# Fitting a minibinder to a bacterial Appr-1-p processing protein

How do stiff helices get a grip on a surface made largely of loops? This site on a bacterial Appr-1-p processing protein mixes exposed backbone, long charged side chains and scattered hydrophobic groups. Water already satisfies the polar parts, so a binder has to make up for whatever water it displaces.

The target sequence is: MAVIIINGDLLTASEDIIGHQVNCKGVMGSGVAKLIKEKYPEAFTVYKEKCNEIVDKQELLGICQLVECAEGKTVANLFGQLKYGRGKEQYTDYAALEKALNELKNRARKANSSIALPFNIGCGLANGSWDVVSKMIEEIYSDYDVTLYKL

The starting design, a helical minibinder of 79 residues, is: QDIDLDEAFFHFVEANGISDEVSPPALAIYAEAFGQVAAAQSLRLNPGLSPAEVDALKTRYAKEFIEIMEAYREANRRQ

Predicted complex (target, then binder):
């Protein structure tokens, strides 16, 4: 059981589930989230509906939302940040991301599904530290395989 | 009270179907329209703004729309 790193495009992954971090504001406007919205528009539609239904946005933090999409792919929307922006502040909520990643593992194990994640998840414009997030992934996925895609 | 410019930006882009590949002339037209919409939102949040202040906000927000578009384009290229 291991974290496997592949040089390649996440959107070409053969794994059953593609995960990515989302905010609680209902926007997939940049980075991996924008690419997911472009390729799997249903993942965005279901995500936005959930954001609109929940009045207190903090209740979304830590949720792993699975959305079945075209071509038999499942997208995991991991609510790892409350808001987004272009600022220097850390938008990634480590506790929320950890909860969502653990729930993703549990649901994938029950479905016997493989998982792909982007390398540097939560560390782009969301300003998380890869040192922190990579250790979190290694600890959670010590007993279930995950593949990280690095461009 | 200021509007959330990044949120307003993405809502405007989505509502108008604006592509990342938008031409510079079309971008300028969209930027002007965004400036008017965003300034109207600022006025609703602060009804005490003078007409001159609203006009200044239109110009500022149009410029910021272009800057925000360019910032996210640059961030996406570094992926």
């Amino acid at each position: 059981m291991a974290v496997i790193i592949i040089n390649g495009d996440l959107l070409t992954a053969s794994e059953d589930i593609i995960g990515h971090q989302v905010n609680c504001k209902g926007v997939m406007g940049s980075g991996v989230a924008k690419l997911i919205k472009e390729k799997y528009p249903e993942a965005f539609t279901v995500y936005k509906e959930k954001c609109n239904e929940i009045v207190d946005k903090q209740e979304l933090l830590g949720i792993c939302q699975l959305v079945e999409c075209a071509e038999g792919k499942t997208v995991a929307n991991l609510f790892g940040q409350l808001k987004y922006g272009r600022g220097k502040e850390q938008y990634t909520d480590y506790a929320a991301l950890e909860k969502a990643l653990n729930e993703l593992k549990n649901r994938a194990r029950k479905a016997n599904s493989s998982i792909a994640l982007p390398f540097n998840i939560g560390c782009g414009l969301a300003n998380g530290s890869w040192d922190v997030v990579s250790k979190m992934i290694e600890e959670i996925y010590s007993d279930y395989d995950v593949t990280l895609y690095k461009l | 009270q200021d509007i959330d410019l990044d949120e307003a930006f993405f809502h405007f882009v989505e509502a108008n179907g604006i592509s990342d590949e938008v031409s510079p002339p079309a971008l300028a037209i969209y930027a002007e329209a965004f400036g008017q919409v965003a300034a109207a939102q600022s006025l609703r949040l602060n009804p005490g703004l003078s007409p001159a202040e609203v006009d200044a906000l239109k110009t500022r927000y149009a410029k910021e729309f272009i800057e925000i578009m360019e910032a996210y384009r640059e961030a996406n290229r570094r992926q």

Every structure and every effect on binding described here comes from computation, and none from experiment. Each step mutates the reference, meaning the best design so far. At first this is the starting design, which has no reliable placement on the target.

## The faces of helices 1 and 3

What does E14K, a charge reversal in the binder's first helix, do? Predicted affinity falls. Neither the glutamate nor the lysine version settles into a trustworthy pose, so there are no contacts to explain the result. Glu14 stays.

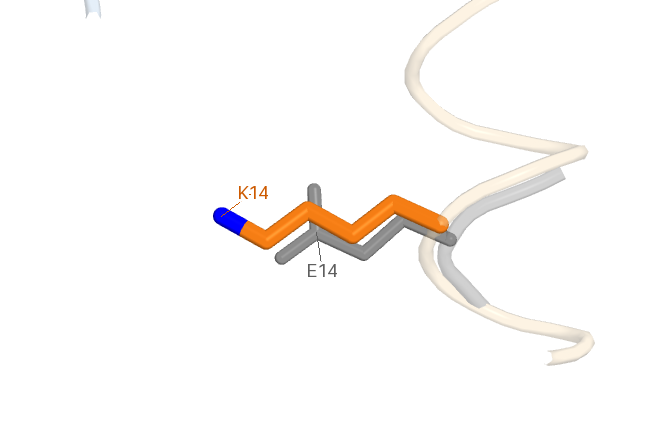
E14K is shown with the old binder laid onto the new pose, the old side chain gray and the new one orange; target residues are blue in close-ups, but none is near enough here. These views use one predicted model apiece and draw its polar contacts as dashes; a bond that most other predictions lack is treated as absent in the text.

What about Y72R, in the third helix? The modelled interaction gets weaker. An aromatic ring gives way to a flexible, positively charged chain, but with the binder's position uncertain before and after, the cause remains open.

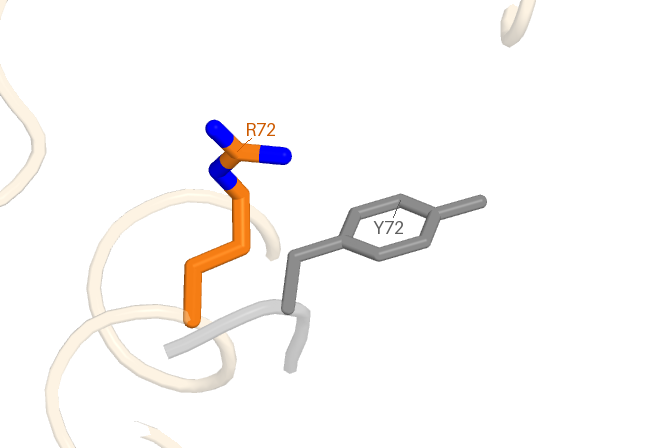
Y72R is shown with the old binder laid onto the new pose and no target residue close enough to draw.

How does I68W, one turn earlier in that helix, fare? Computed binding goes down. Tryptophan offers more hydrophobic surface than isoleucine, yet the binder still finds no definite place on the target.

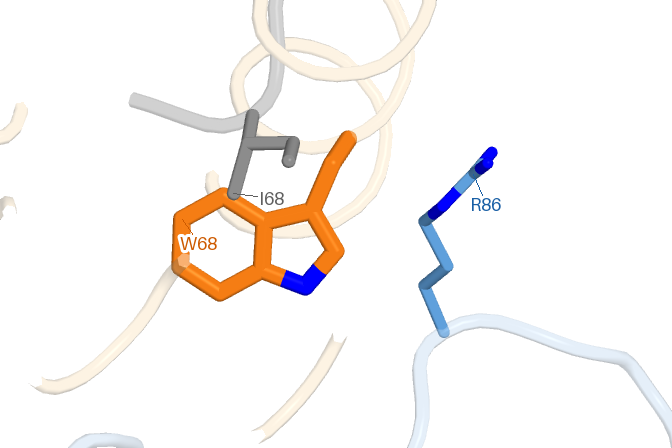
I68W is shown beside the target's Arg86.

And Y72F, which removes only the tyrosine's hydroxyl group? This variant is expected to be a weaker binder. The hydroxyl may be useful, though no dependable pose exists to reveal a partner for it. The starting design remains the reference.

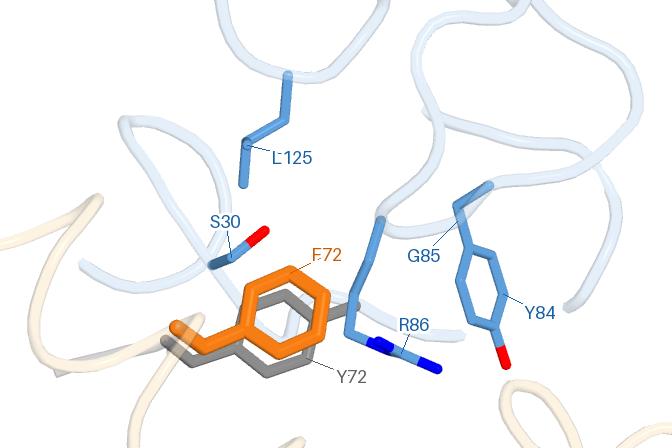
Y72F is shown with the target's Ser30, Tyr84, Gly85, Arg86 and Leu125.

What happens when E7Q in helix 1 is combined with N76T in helix 3? Predicted affinity rises sharply, and the double mutant becomes the reference. The binder now has a well-defined pose. Its Gln7 forms a hydrogen bond with the target's Tyr84, while its Thr76 hydrogen-bonds to the backbone of target Gly31 and rests against target Leu35.

Glutamine keeps the reach of glutamate but is neutral and can donate a hydrogen bond as well as accept one. Threonine carries a hydroxyl and a methyl group side by side, which suits a spot where backbone lies next to a leucine. Because the mutations arrive together, neither can be given the credit alone.

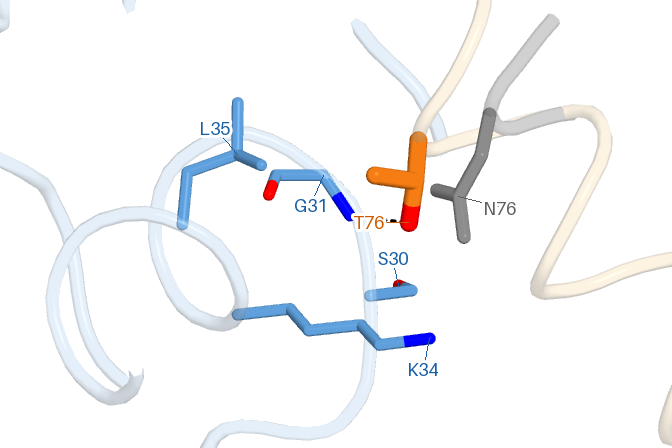
N76T is shown with the target's Ser30, Gly31, Lys34 and Leu35.

## Around the target's Arg86 and Tyr84, and farther out

What does I68M in helix 3 do to this reference? Computed binding goes down steeply. The binder's Ile68 lies against the target's Arg86, and with methionine the pose is no longer reliable. In this sequence, the rigid, branched side chain may provide support that the more flexible one cannot.

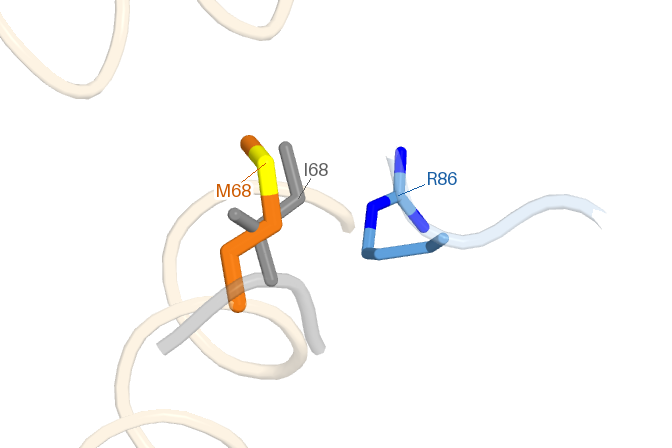
I68M is shown near the target's Arg86, with the variant laid onto the earlier design's pose.

How does the design respond to Q41E, in helix 2? The modelled interaction gets much weaker. The binder's Gln41 has no lasting contact with the target, yet glutamate here leaves the whole placement uncertain. The contacts do not explain this, although an effect of the new charge on the binder's own fold is possible.

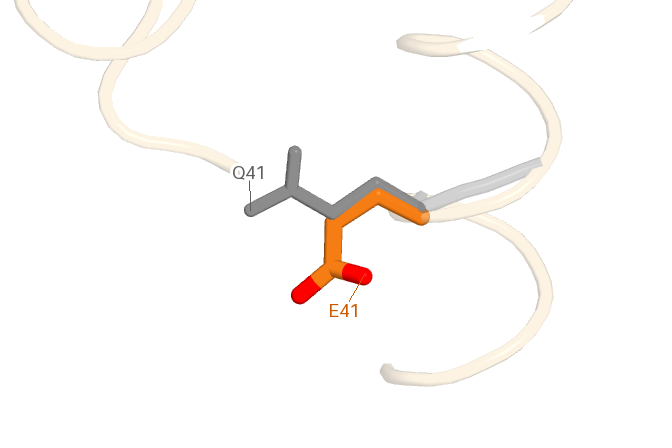
Q41E is shown with the variant laid onto the earlier design's pose and no target residue within drawing range.

What comes of pairing E14L in helix 1 with I68M in helix 3? Predicted affinity decreases greatly, and the defined pose is lost. In the reference, the binder's Glu14 forms a salt bridge with the target's Lys48, which leucine cannot do. However, I68M alone already causes a large drop in this background, so the step says little about leucine itself.

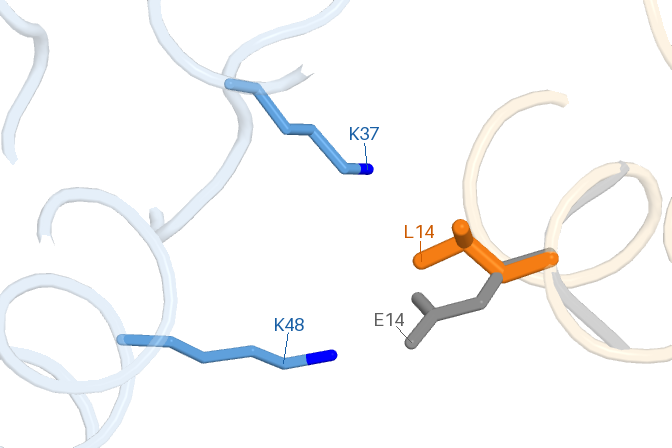
E14L is shown near the target's Lys37 and Lys48, with the variant laid onto the earlier design's pose.

What is the effect of A71I, in helix 3? The modelled interaction gets stronger, and Ile71 is carried forward. Both alanine and isoleucine touch the target's Arg86. Arginine has a hydrocarbon stem beneath its charged tip, and the larger isoleucine probably covers the side chain more fully. The predicted gain comes even though the binder's Glu14 loses its salt bridge with target Lys48.

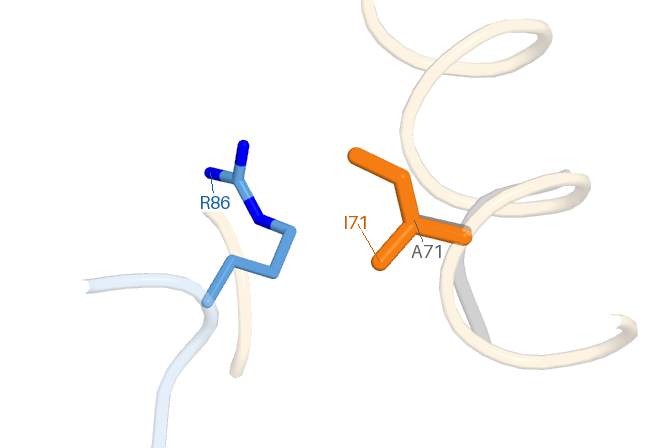
A71I is shown beside the target's Arg86.

How does F10W, an exchange of aromatic rings in helix 1, turn out? The variant is expected to be a much weaker binder. Tryptophan meets the same target residues as phenylalanine, namely Val27, Gly29 and Tyr84, but the surrounding polar contacts change. Binder Asp4 loses its salt bridge with target Lys25, binder Gln7 loses its hydrogen bond to target Tyr84, and binder Glu14 switches from target Lys37 to Lys48. The bulkier ring probably shifts helix 1 enough to pull its neighbours away from their partners.

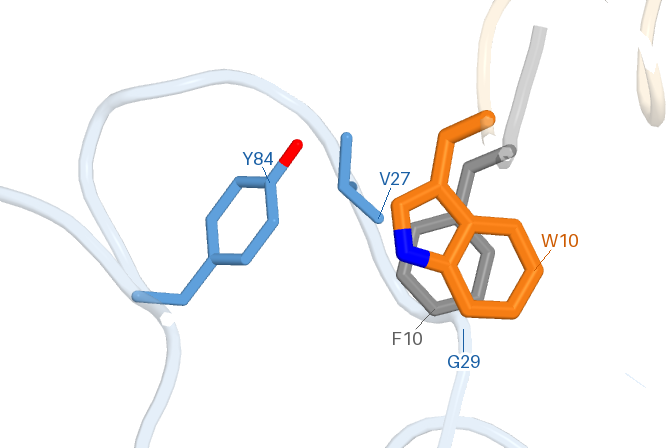
F10W is shown with the target's Val27, Gly29 and Tyr84.

What about Y72W, in helix 3? Predicted affinity falls a long way. The binder's Tyr72 nestles among the target's Ser30, Arg86 and Leu125, whereas the tryptophan variant cannot be placed with confidence. Arginine and phenylalanine also fare worse here, albeit in the starting design, which suggests that this position favors tyrosine's particular combination of ring size and polar tip.

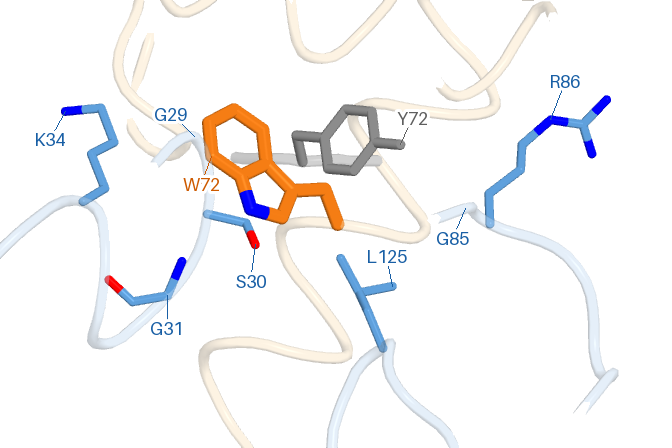
Y72W is shown with the target's Gly29, Ser30, Gly31, Lys34, Gly85, Arg86 and Leu125.

What follows from R60E, a charge reversal earlier in helix 3? Computed binding stays about level, and the reference keeps Arg60. Neither side chain engages the target consistently. Making the binder more negative at a position with no partner seems to achieve little, even against a site rich in positive charge.

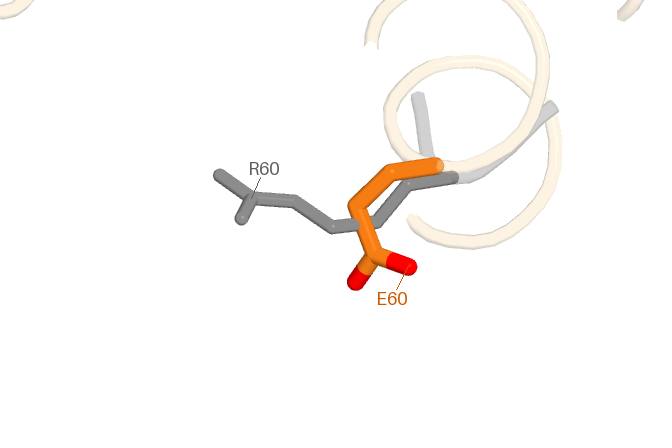
R60E is shown with no target residue near enough to be drawn.

## From the target's Gly31 to its charged side chains

What does T76L, near the end of helix 3, do? Predicted affinity decreases sharply, and the pose becomes uncertain. Leucine could in principle keep the hydrophobic contact that the binder's Thr76 makes with target Leu35, but it has no hydroxyl to offer the backbone of target Gly31. Since the original asparagine is polar but has no methyl group, a reasonable inference is that this spot suits a compact side chain that does both jobs.

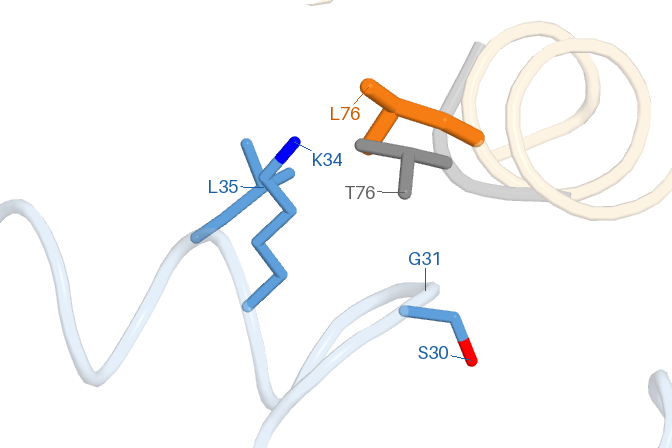
T76L is shown with the target's Ser30, Gly31, Lys34 and Leu35.

How does D6E, which lengthens an acid in helix 1 by one carbon, fare? Computed binding goes down by a large margin. The binder's Asp6 both leans on the target's Arg86 and forms a salt bridge with it, while the glutamate variant has no settled position. The charge is unchanged, so the likely issue is geometry: a longer, more mobile chain may put the carboxylate in a less useful place.

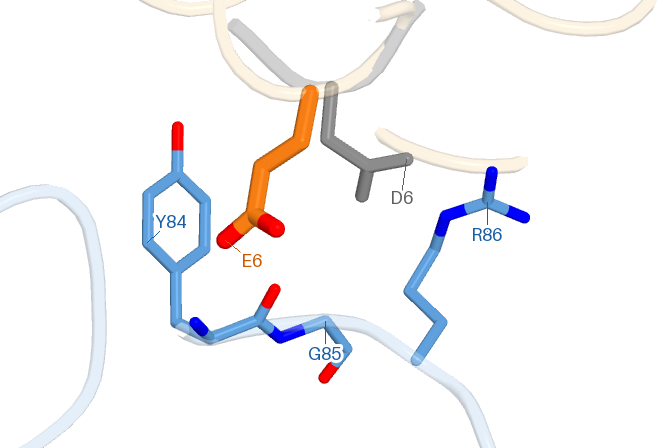
D6E is shown near the target's Tyr84, Gly85 and Arg86, with the variant laid onto the earlier design's pose.

And D20E, the same exchange in a binder loop? The modelled interaction gets weaker. The binder's Asp20 forms a salt bridge with target Lys34, despite lying close to the like charge of target Glu38. Glu20 avoids that close approach and still touches Lys34, but the salt bridge is gone. The charge pairing appears to be worth more than the relief from repulsion.

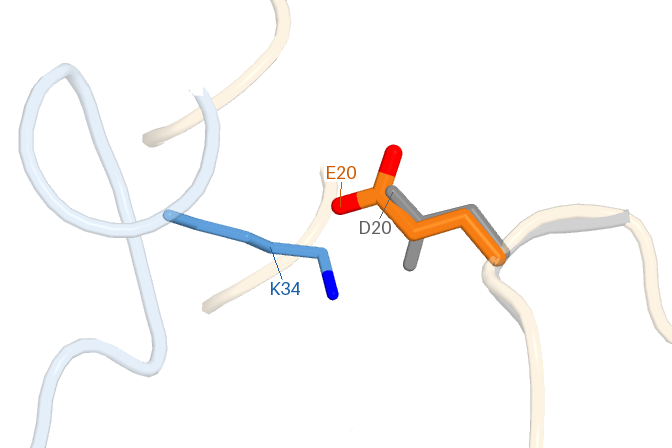
D20E is shown beside the target's Lys34.

What does I68M in helix 3 do when made on the current reference? Predicted affinity increases, and Met68 is kept. Methionine lies against the target's Arg86, as isoleucine does, and the differences appear nearby. The binder's Glu64 and Glu67 gain salt bridges with Arg86, and its Ile71 now also reaches target Leu125.

The only difference from the earlier step with I68M alone is isoleucine in place of alanine at binder position 71, so the effect of methionine depends on this neighbour. Perhaps Ile71 steadies the contact enough for a flexible side chain at 68 to let helix 3 settle closer.

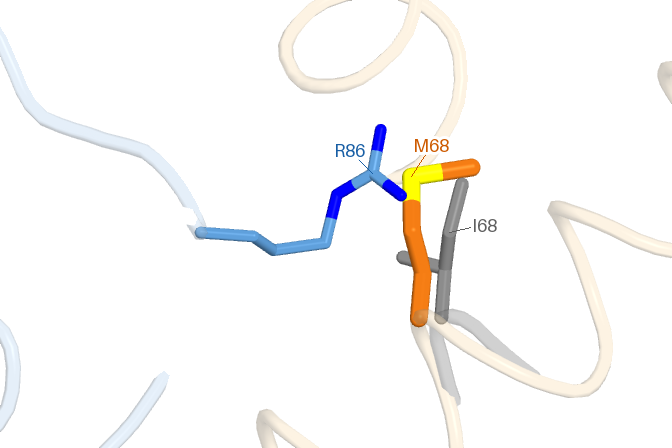
I68M is shown beside the target's Arg86.

What happens with D4R, in the loop leading into helix 1? The design is expected to be a far weaker binder, and its placement is no longer dependable. The binder's Asp4 forms a salt bridge with the target's Lys25. Arginine removes that pairing and would probably set one positive charge against another.

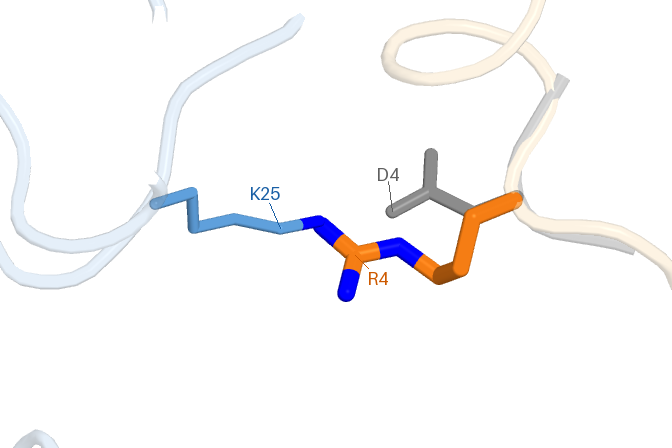
D4R is shown near the target's Lys25, with the variant laid onto the earlier design's pose.

How does E67Q, which turns an acid in helix 3 into an amide, affect the design? Predicted affinity falls steeply. The binder's Glu67 forms a salt bridge with target Arg86, while Gln67 holds no persistent contact with the target. The two side chains are almost the same size, so the lost negative charge is the most likely cause.

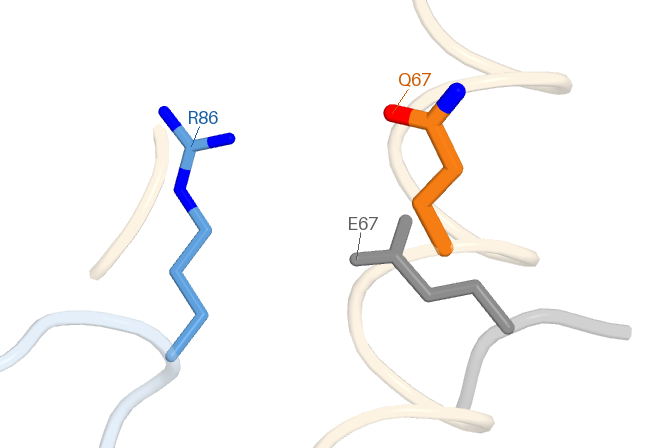
E67Q is shown beside the target's Arg86.

## The interface as a whole

The best design overall carries E7Q, I68M, A71I and N76T. Its modelled interface is well defined, and its predicted affinity is far above that of the starting design.

Its sequence is: QDIDLDQAFFHFVEANGISDEVSPPALAIYAEAFGQVAAAQSLRLNPGLSPAEVDALKTRYAKEFIEMMEIYREATRRQ

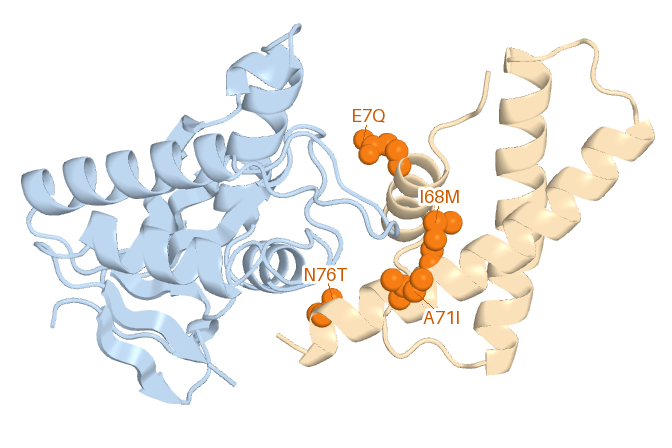
The whole final complex is shown with the target pale blue, the binder pale orange and the side chains that differ from the start as orange spheres.

So what does this target want from a binder? The predictions favor acids placed where they can pair with its basic side chains. The target's Arg86 is the hub: binder Asp6, Glu64 and Glu67 meet its charge, while Met68, Ile71 and Tyr72 lie against it. Elsewhere, binder Asp4, Glu14 and Asp20 pair with target Lys25, Lys37 and Lys34, respectively.

Between the charges, the predictions favor closely fitted rings and neutral hydrogen-bonding groups. Binder Phe10 covers target Val27, Gly29 and Tyr84, and binder Tyr72 reaches target Ser30 and Leu125, the latter also touched by binder Ile71 and Ala75. The amide of binder Gln7 suits target Tyr84 and the Lys25 backbone. Binder Thr76 serves both the target's Gly31 backbone and Leu35, with binder Gln79 resting nearby on target Gly31 and Val32.

The computed results argue against tryptophan at binder positions 10 and 72, leucine at 76, longer acids at 6 and 20, and reversing or removing the negative charge at 4 and 67, respectively. They also disfavor glutamate at 41, although no contact accounts for that, and they favor methionine at 68 only when isoleucine accompanies it at 71.